Minibinder design against a bacterial hemerythrin-like domain

The target was a bacterial hemerythrin-like domain-containing protein. The site was a mostly helical surface, rich in glutamates, with nonpolar side chains between them and arginines toward one end. All structures and binding outcomes below came from computation, and none was measured.

Target sequence: MKATSLLERQHRKVESLFKQLEGGRSEPAPILAELANELAAHMAIEQERFYPAVRQIDEDLILEGYEEHAIAELALKRLISTSPEDASFKARVTTLKELIQHHVEEEEEELFPKVEEAMDEDRLQELGEQMRAEFEQRLSEGYEELLPAGYKKTSADRASHAKRADAASPG

Starting binder, 84 residues: MSDDSEEERAAFLVSFFRILRRNRDRLSSEEVMRLLKRLRAVLEDDSEEAVRDLKGNFKGFDPEDKEILDQQLRRIFRRRRRRQ

Computed backbone of the complex, before any changes:
């Protein structure tokens, strides 16, 4: 599977989880935990593998993506620490959803077409295979291991360190 | 009660990202990065200085969109009370 197709599948999964969370028909805590795990793992593989591999194609979009991830991590952490019965819970879900929607649209409408134009099919499939394995690893670790304790460091700094560690630590 | 401020913050963020998307063609990549970094700073520490710095970056938006964001920030950060 191409790297871009893998990321699109993960985007659709995250959108589905937002719909379930907003729908109110199911217990919110398990849905929120699954959303947090999916988002944290998705952002981790983008920062650690995808963005470094495609940065030269459009550096400005990649830098924006890192910054948007940092903002999303703040919003996600606030939401995770919010009781579903809290009056602010719904607002915090809406905030995260809107940020992620903006981020997804920018990637799928601007970045991914440029990546698919610039990279040959075999390279995209090889990258996608690596990213899939890394995603499953990150998903199994859970969001508490992936989200930074503080938001003082930039995502680019973390991407550098995580890339080396991930290569050495196959599950 | 304290959650009214959080609801207003969420409404601002919804408006901010929708306005950013609709104004993207008016902005350079450098301007977008400055907006995002200033927004991040406000979310980490909503001081008067951080808010003022963020508002200073709304100049590139359509004037009606800029006014929407300015009004929402005034509701969140009521700086019109006297400093005594």
């Amino acid at each position: 599977m191409k790297a871009t197709s893998l990321l699109e599948r993960q985007h659709r999964k995250v959108e589905s989880l937002f719909k379930q969370l907003e729908g109110g028909r199911s217990e919110p805590a398990p849905i929120l935990a699954e959303l947090a795990n999916e988002l944290a793992a998705h952002m981790a593989i983008e920062q650690e593998r995808f963005y470094p591999a495609v940065r030269q194609i459009d550096e400005d979009l990649i830098l924006e993506g890192y910054e948007e991830h940092a903002i999303a991590e703040l919003a996600l952490k606030r939401l995770i620490s919010t009781s579903p019965e809290d009056a602010s819970f719904k607002a915090r879900v809406t905030t995260l959803k809107e940020l992620i929607q903006h981020h997804v649209e920018e990637e799928e409408e601007e970045l991914f077409p440029k990546v698919e134009e610039a990279m040959d099919e075999d390279r995209l499939q090889e990258l996608g295979e690596q990213m899939r394995a890394e995603f499953e690893q990150r998903l199994s670790e859970g969001y508490e291991e992936l989200l930074p304790a503080g938001y003082k460091k930039t995502s680019a700094d973390r991407a550098s360190h995580a890339k080396r560690a991930d290569a050495a630590s196959p599950g | 009660m304290s959650d009214d401020s959080e609801e207003e913050r969420a409404a601002f963020l919804v408006s901010f990202f929708r306005i950013l998307r609709r104004n993207r063609d008016r902005l350079s990549s450098e301007e977008v990065m400055r907006l995002l970094k200033r927004l991040r700073a406000v979310l980490e520490d909503d001081s008067e200085e951080a808010v003022r710095d963020l508002k200073g970056n709304f100049k590139g938006f359509d004037p009606e969109d800029k006014e929407i964001l300015d009004q929402q920030l005034r509701r969140i950060f009521r700086r019109r009370r006297r400093r005594q």

The binder met the site with its first two helices. Each trial altered the template, meaning the best design so far, and was compared with it. Binder residues named here are all numbered below 60, and target residues from 60 upward.

Trial 1. R18I+K37E+E44D. In the binder, Arg18 on helix 1 grazed the target's Glu98, while Lys37 and Glu44 on helix 2 lay against Glu67 and Leu74. The predicted verdict was reduced binding. Ile18 made no lasting contact and Asp44 hardly reached Leu74. Glu37 put a negative charge beside Glu67, a plausible source of repulsion.

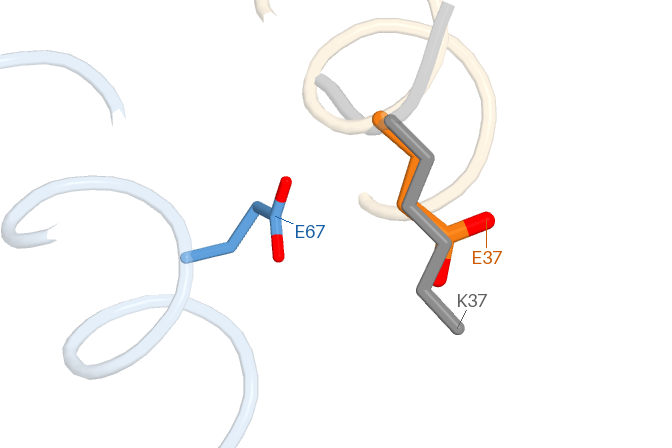
K37E beside Glu67, with the old side chain gray, the new one orange and target residues blue. These views use one predicted model apiece and draw its polar contacts as dashes; the text follows the consensus of the predictions, so the two can differ.

Trial 2. E6Q+R40N. Glu6 on helix 1 formed salt bridges with the target's Arg78 and Arg92 and touched Ser88. Arg40 on helix 2 paired with Glu67 and rested on Ala70 and Ile71. The modelled complex appeared much less stable than the template's. Gln6 only brushed the arginines, and Asn40 kept just Ile71. Losing charge pairs on both helices together probably explained the drop.

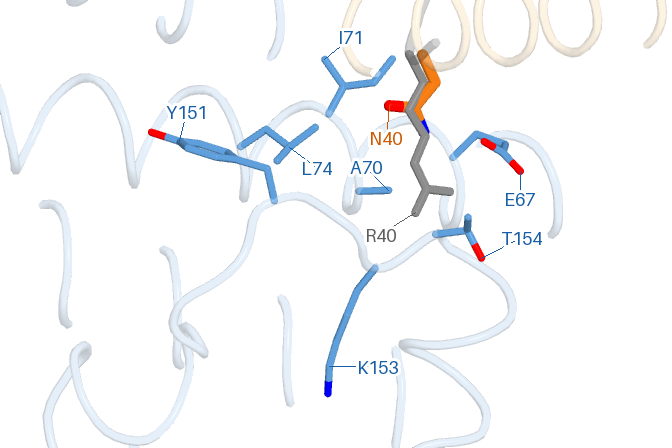
R40N with the target's Glu67, Ala70, Ile71 and Leu74.

Trial 3. D3A+R40L. Asp3, at the start of helix 1, touched Ala87 and Ser88 near the like-charged Asp86, and Arg40 bridged to Glu67. The variant was expected to bind more weakly than the template. Ala3 kept only Ala87, while Leu40 gave up the salt bridge and lay across Ala70, Ile71 and Leu74. Either loss could have been responsible.

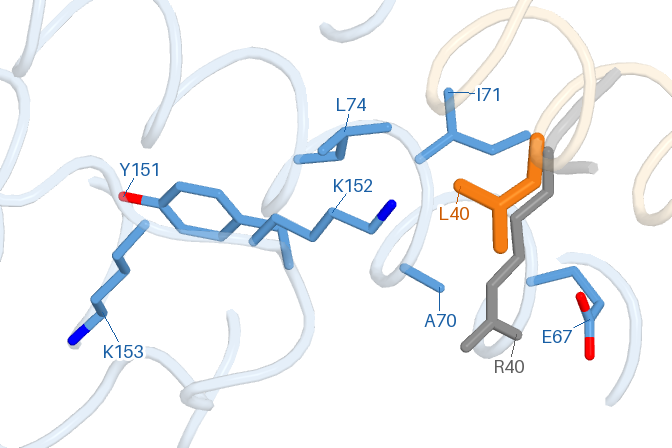
R40L with the target's Glu67, Ala70, Ile71 and Leu74.

Trial 4. F17D+R21Y. On helix 1, Phe17 sat against the target's Leu99 and His102, and Arg21 paired with Glu105. With these changes, the binder was predicted to bind far less strongly. It could not be placed reliably on the target. Replacing a ring with a carboxylate beside a leucine, while removing a positive charge from an acidic area, was likely costly.

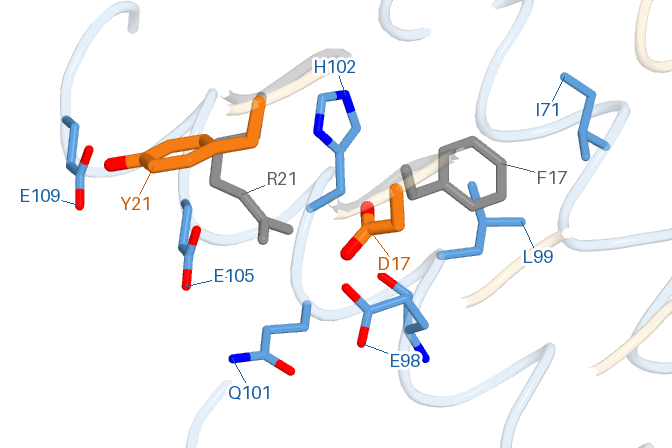
F17D+R21Y laid onto the template's pose, near the target's Leu99, His102 and Glu105.

Trial 5. E6K+L13F. Glu6 engaged Arg78 and Arg92, and Leu13 on helix 1 rested on Thr95. The computed verdict was reduced binding. Phe13 still met Thr95, but Lys6 retained only Ser88. Reversing the charge facing the target's arginines seemed the likelier cause.

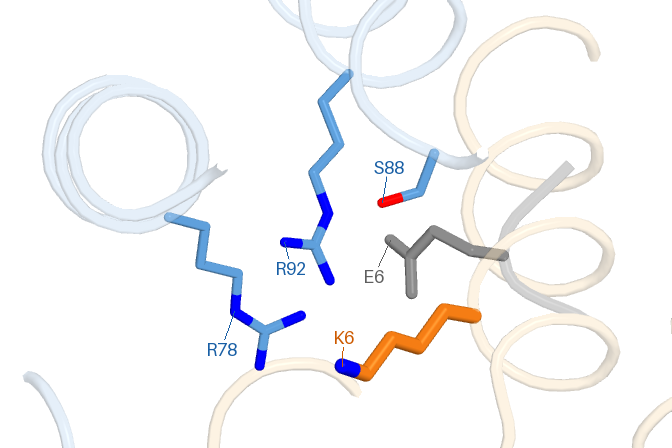
E6K with the target's Arg78, Ser88 and Arg92.

Trial 6. E6K+L36I+E44K. Glu6 held the arginines, Leu36 on helix 2 lay among Glu64, Glu67, Glu68 and Ile71, and Glu44 touched Leu74. The complex was predicted to be far less stable than the template's, and no dependable binding pose emerged. E6K had accompanied a smaller loss in trial 5, so the branched isoleucine or the second charge reversal may have added to the damage.

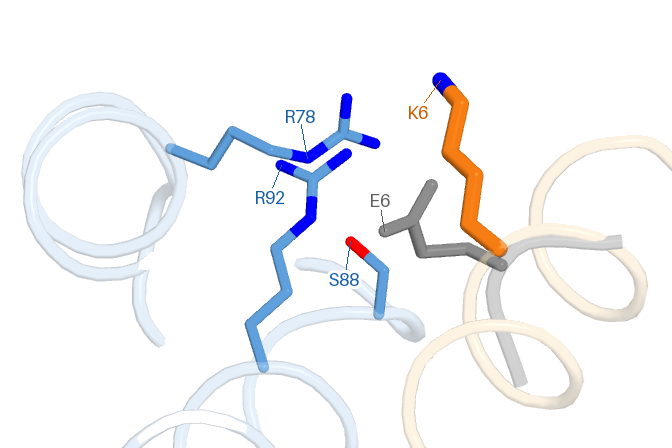
E6K laid onto the template's pose, near the target's Arg78, Ser88 and Arg92.

Trial 7. E7L+K37Y. Glu7 on helix 1 skimmed Ala91, and Lys37 lay on Glu67. Much weaker binding than the template's was expected. Leu7 settled on Ala87 and Ser88, Tyr37 scarcely met Glu67, and the binder's Glu6 and Val14 left Ser88 and Glu98, respectively. A shift of helix 1 and the missing positive charge at position 37 may both have mattered.

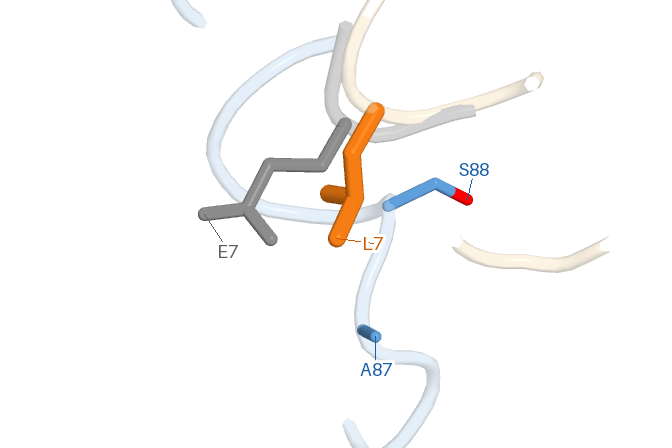
E7L near the target's Ala87 and Ser88, with the old binder laid onto the new pose.

Trial 8. E7P+V32R. Glu7 made only a glancing contact with Ala91, and Val32 on helix 2 rested on Glu64. Bearing these changes, the binder was predicted to bind more strongly, and it became the template. Pro7 stayed marginal, whereas Arg32 formed a salt bridge with Glu64. The binder's Arg24 moved from Glu64 to Glu110, so the gain probably came from pairing more of the acidic surface.

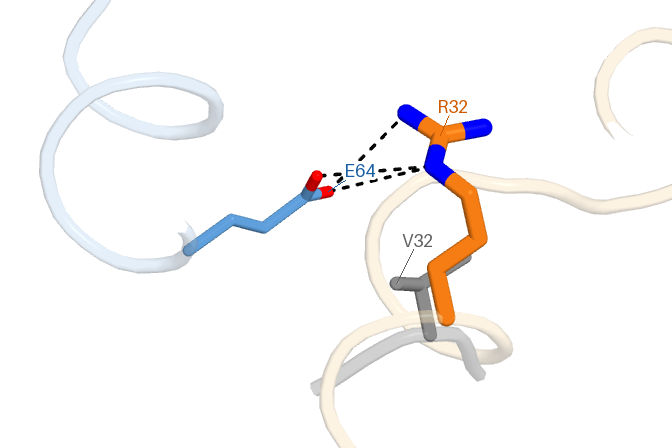
V32R beside the target's Glu64.

Trial 9. R24H+R32P+L36Y. Arg24 on helix 1 paired with Glu106 and Glu110, Arg32 paired with Glu64, and Leu36 touched Glu64, Glu68 and Ile71. The modelled verdict was sharply reduced binding. No credible pose was found. Both positive charges were gone, proline may have distorted helix 2, and tyrosine may have crowded the interface.

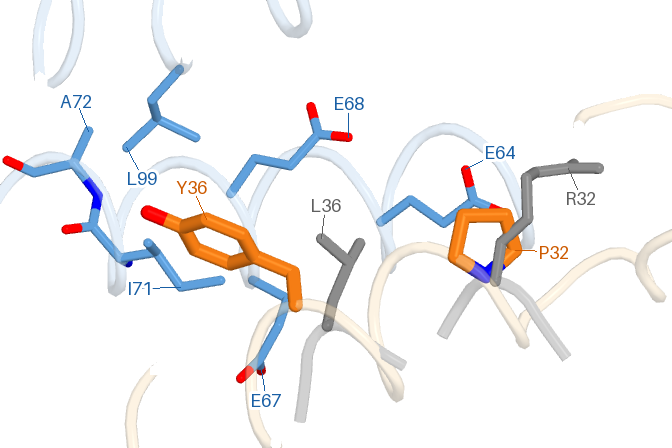
R32P+L36Y laid onto the template's pose, near the target's Glu64, Glu67, Glu68 and Ile71.

Trial 10. K37R+K59A. Lys37 touched Glu67, while Lys59, in a binder loop, had no steady partner. The modelled complex appeared about as stable as the template's, and neither change was kept. Arg37 preserved the charge and the contact, and Ala59 stayed clear of the target, which presumably explained the similarity.

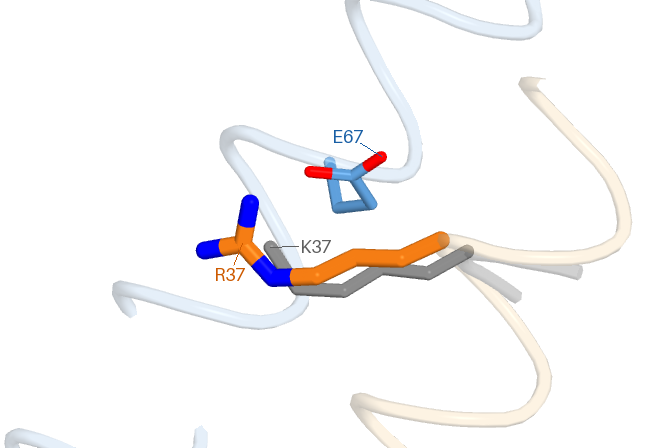
K37R beside the target's Glu67.

Trial 11. P7R+R9F+R21K. On helix 1, Pro7 grazed Ala91, Arg9 had no stable contact, and Arg21 touched His102 and paired with Glu105. The variant was expected to bind more strongly and replaced the template. Arg7 remained peripheral, Phe9 reached Thr95, and Lys21 bridged to both Glu105 and Glu109. The binder's Ser29 also gained a hydrogen bond to Asp60. The extra charge pair and new packing may each have helped.

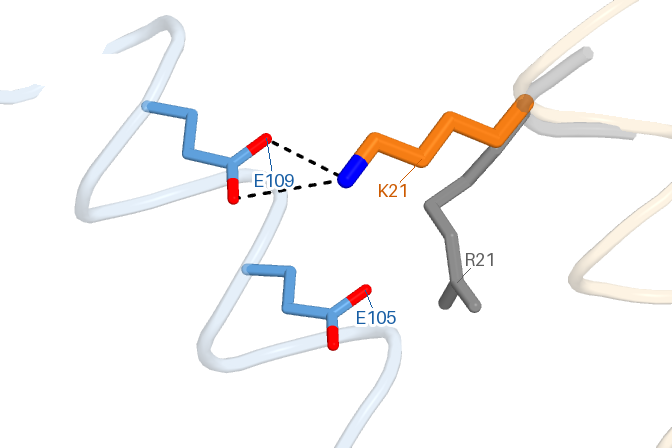
R21K with the target's Glu105 and Glu109, with the old binder laid onto the new pose.

Trial 12. L13V+R40L+L43F. Leu13 touched Thr95 and Leu99, and Arg40 paired with Glu67 beside Ala70 and Ile71. Leu43 on helix 2 made a backbone hydrogen bond with Arg78. Predicted binding was stronger, and all three changes were carried forward. Val13 added Glu98, Leu40 stayed on Ala70 and Ile71, and Phe43 nestled against Ile71, Thr95 and Leu99, while the binder's Phe9 left Thr95. R40L had been part of a loss in trial 3, so its value perhaps depended on its neighbours, with the ring filling nonpolar space beside the smaller valine.

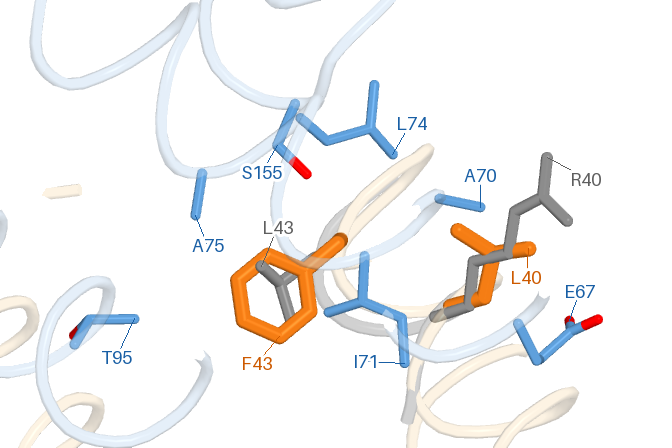
R40L+L43F with the target's Glu67, Ala70, Ile71 and Thr95.

Trial 13. K37R+F43I+E44D. Lys37 now formed a salt bridge with Glu67, Phe43 occupied the nonpolar patch, and Glu44 brushed Leu74, Ser155 and Arg158. The computed verdict was reduced binding. Arg37 kept the bridge and Asp44 lay on Leu74. Ile43 touched Leu74 and hydrogen-bonded to Arg78 through its backbone, but lost Ile71, Thr95 and Leu99. As K37R had seemed harmless in trial 10, removing the ring was the leading suspect, though D44 was not tested separately.

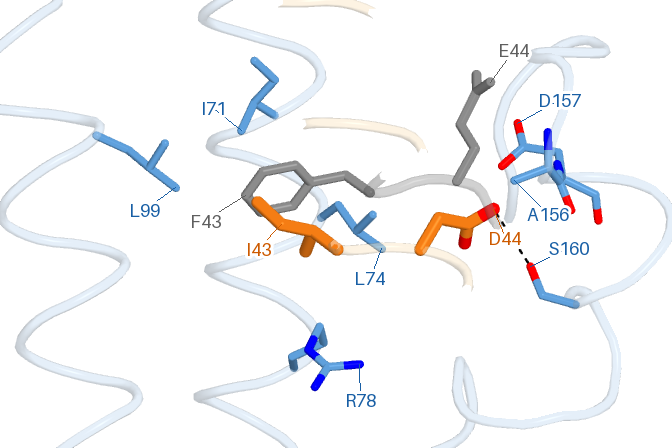
F43I+E44D with the target's Ile71, Leu74, Arg78 and Leu99.

Trial 14. D3N+A10F+A41L. Asp3 touched Ala87 near Asp86, Ala10 on helix 1 sat against Ala91 and Thr94, and Ala41 on helix 2 had no steady contact. The modelled complex appeared far less stable than the template's. Asn3 kept Ala87 and Leu41 found no partner. Phe10 met Ala91, Arg92 and Thr95, while the binder's Glu6 lost its Arg78 salt bridge and its packing on Ser88 and Arg92. The bulky ring probably pushed this end of helix 1 out of place.

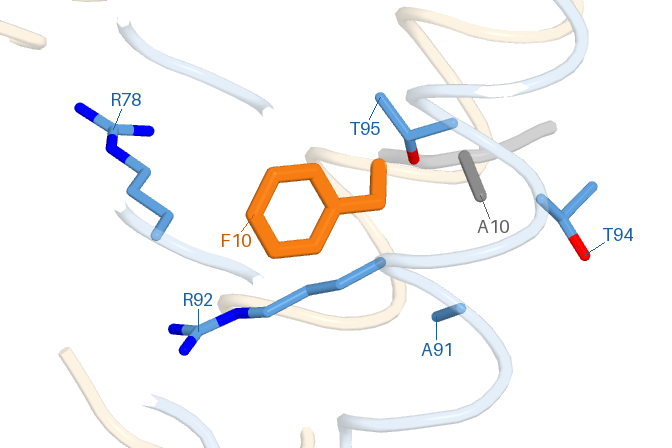
A10F with the target's Arg78, Ala91, Arg92, Thr94 and Thr95.

Trial 15. R32Y+E44W+D46L. Arg32 paired with Glu64, Glu44 lightly touched Leu74, Ser155 and Arg158, and Asp46, in a binder loop, had no regular partner. Binding was expected to be on par with the template, which was retained. Tyr32 stayed on Glu64 and hydrogen-bonded to Glu68 and His102, while Arg24 took over the Glu64 salt bridge. Trp44 lay on Leu74 and Leu46 remained free. These gains apparently offset losses that included the Lys21 bridge to Glu109.

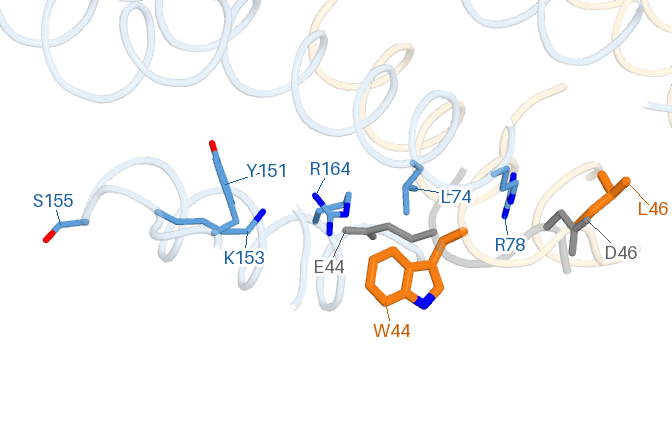
E44W+D46L with the target's Leu74, Arg78 and Ser155.

The best design came from trial 12 and differed from the start by E7R+R9F+L13V+R21K+V32R+R40L+L43F. It was predicted to bind far better than the starting binder, with a confidently modelled interface.

Final sequence: MSDDSEREFAAFVVSFFRILKRNRDRLSSEERMRLLKRLLAVFEDDSEEAVRDLKGNFKGFDPEDKEILDQQLRRIFRRRRRRQ

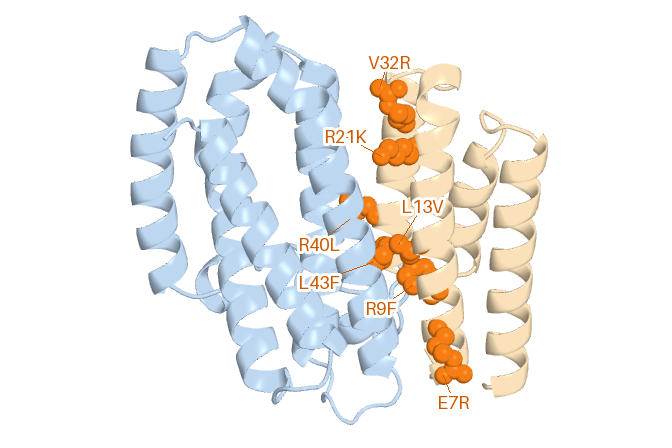
The final complex, with the target pale blue, the binder pale orange and side chains that differ from the start as orange spheres.

The predictions favored a nonpolar centre flanked by complementary charges, although changes always came in groups and individual roles remained inferences. In the centre, the binder's Phe17 and Phe43, supported by Val13, Leu36, Leu39 and Leu40, covered the area around the target's Ile71, Thr95 and Leu99. A small residue suited position 10, facing Ala91.

Around that centre, the models favored an acid at binder position 6 for Arg78 and Arg92, and positive side chains at 21, 24 and 37 for Glu105, Glu109, Glu106, Glu110 and Glu67. Position 32 suited arginine facing Glu64, with tyrosine a possible alternative. They argued against losing the charge at 6, placing acids at 17 or 37, adding bulk at 10, shrinking the ring at 43 or putting proline into helix 2.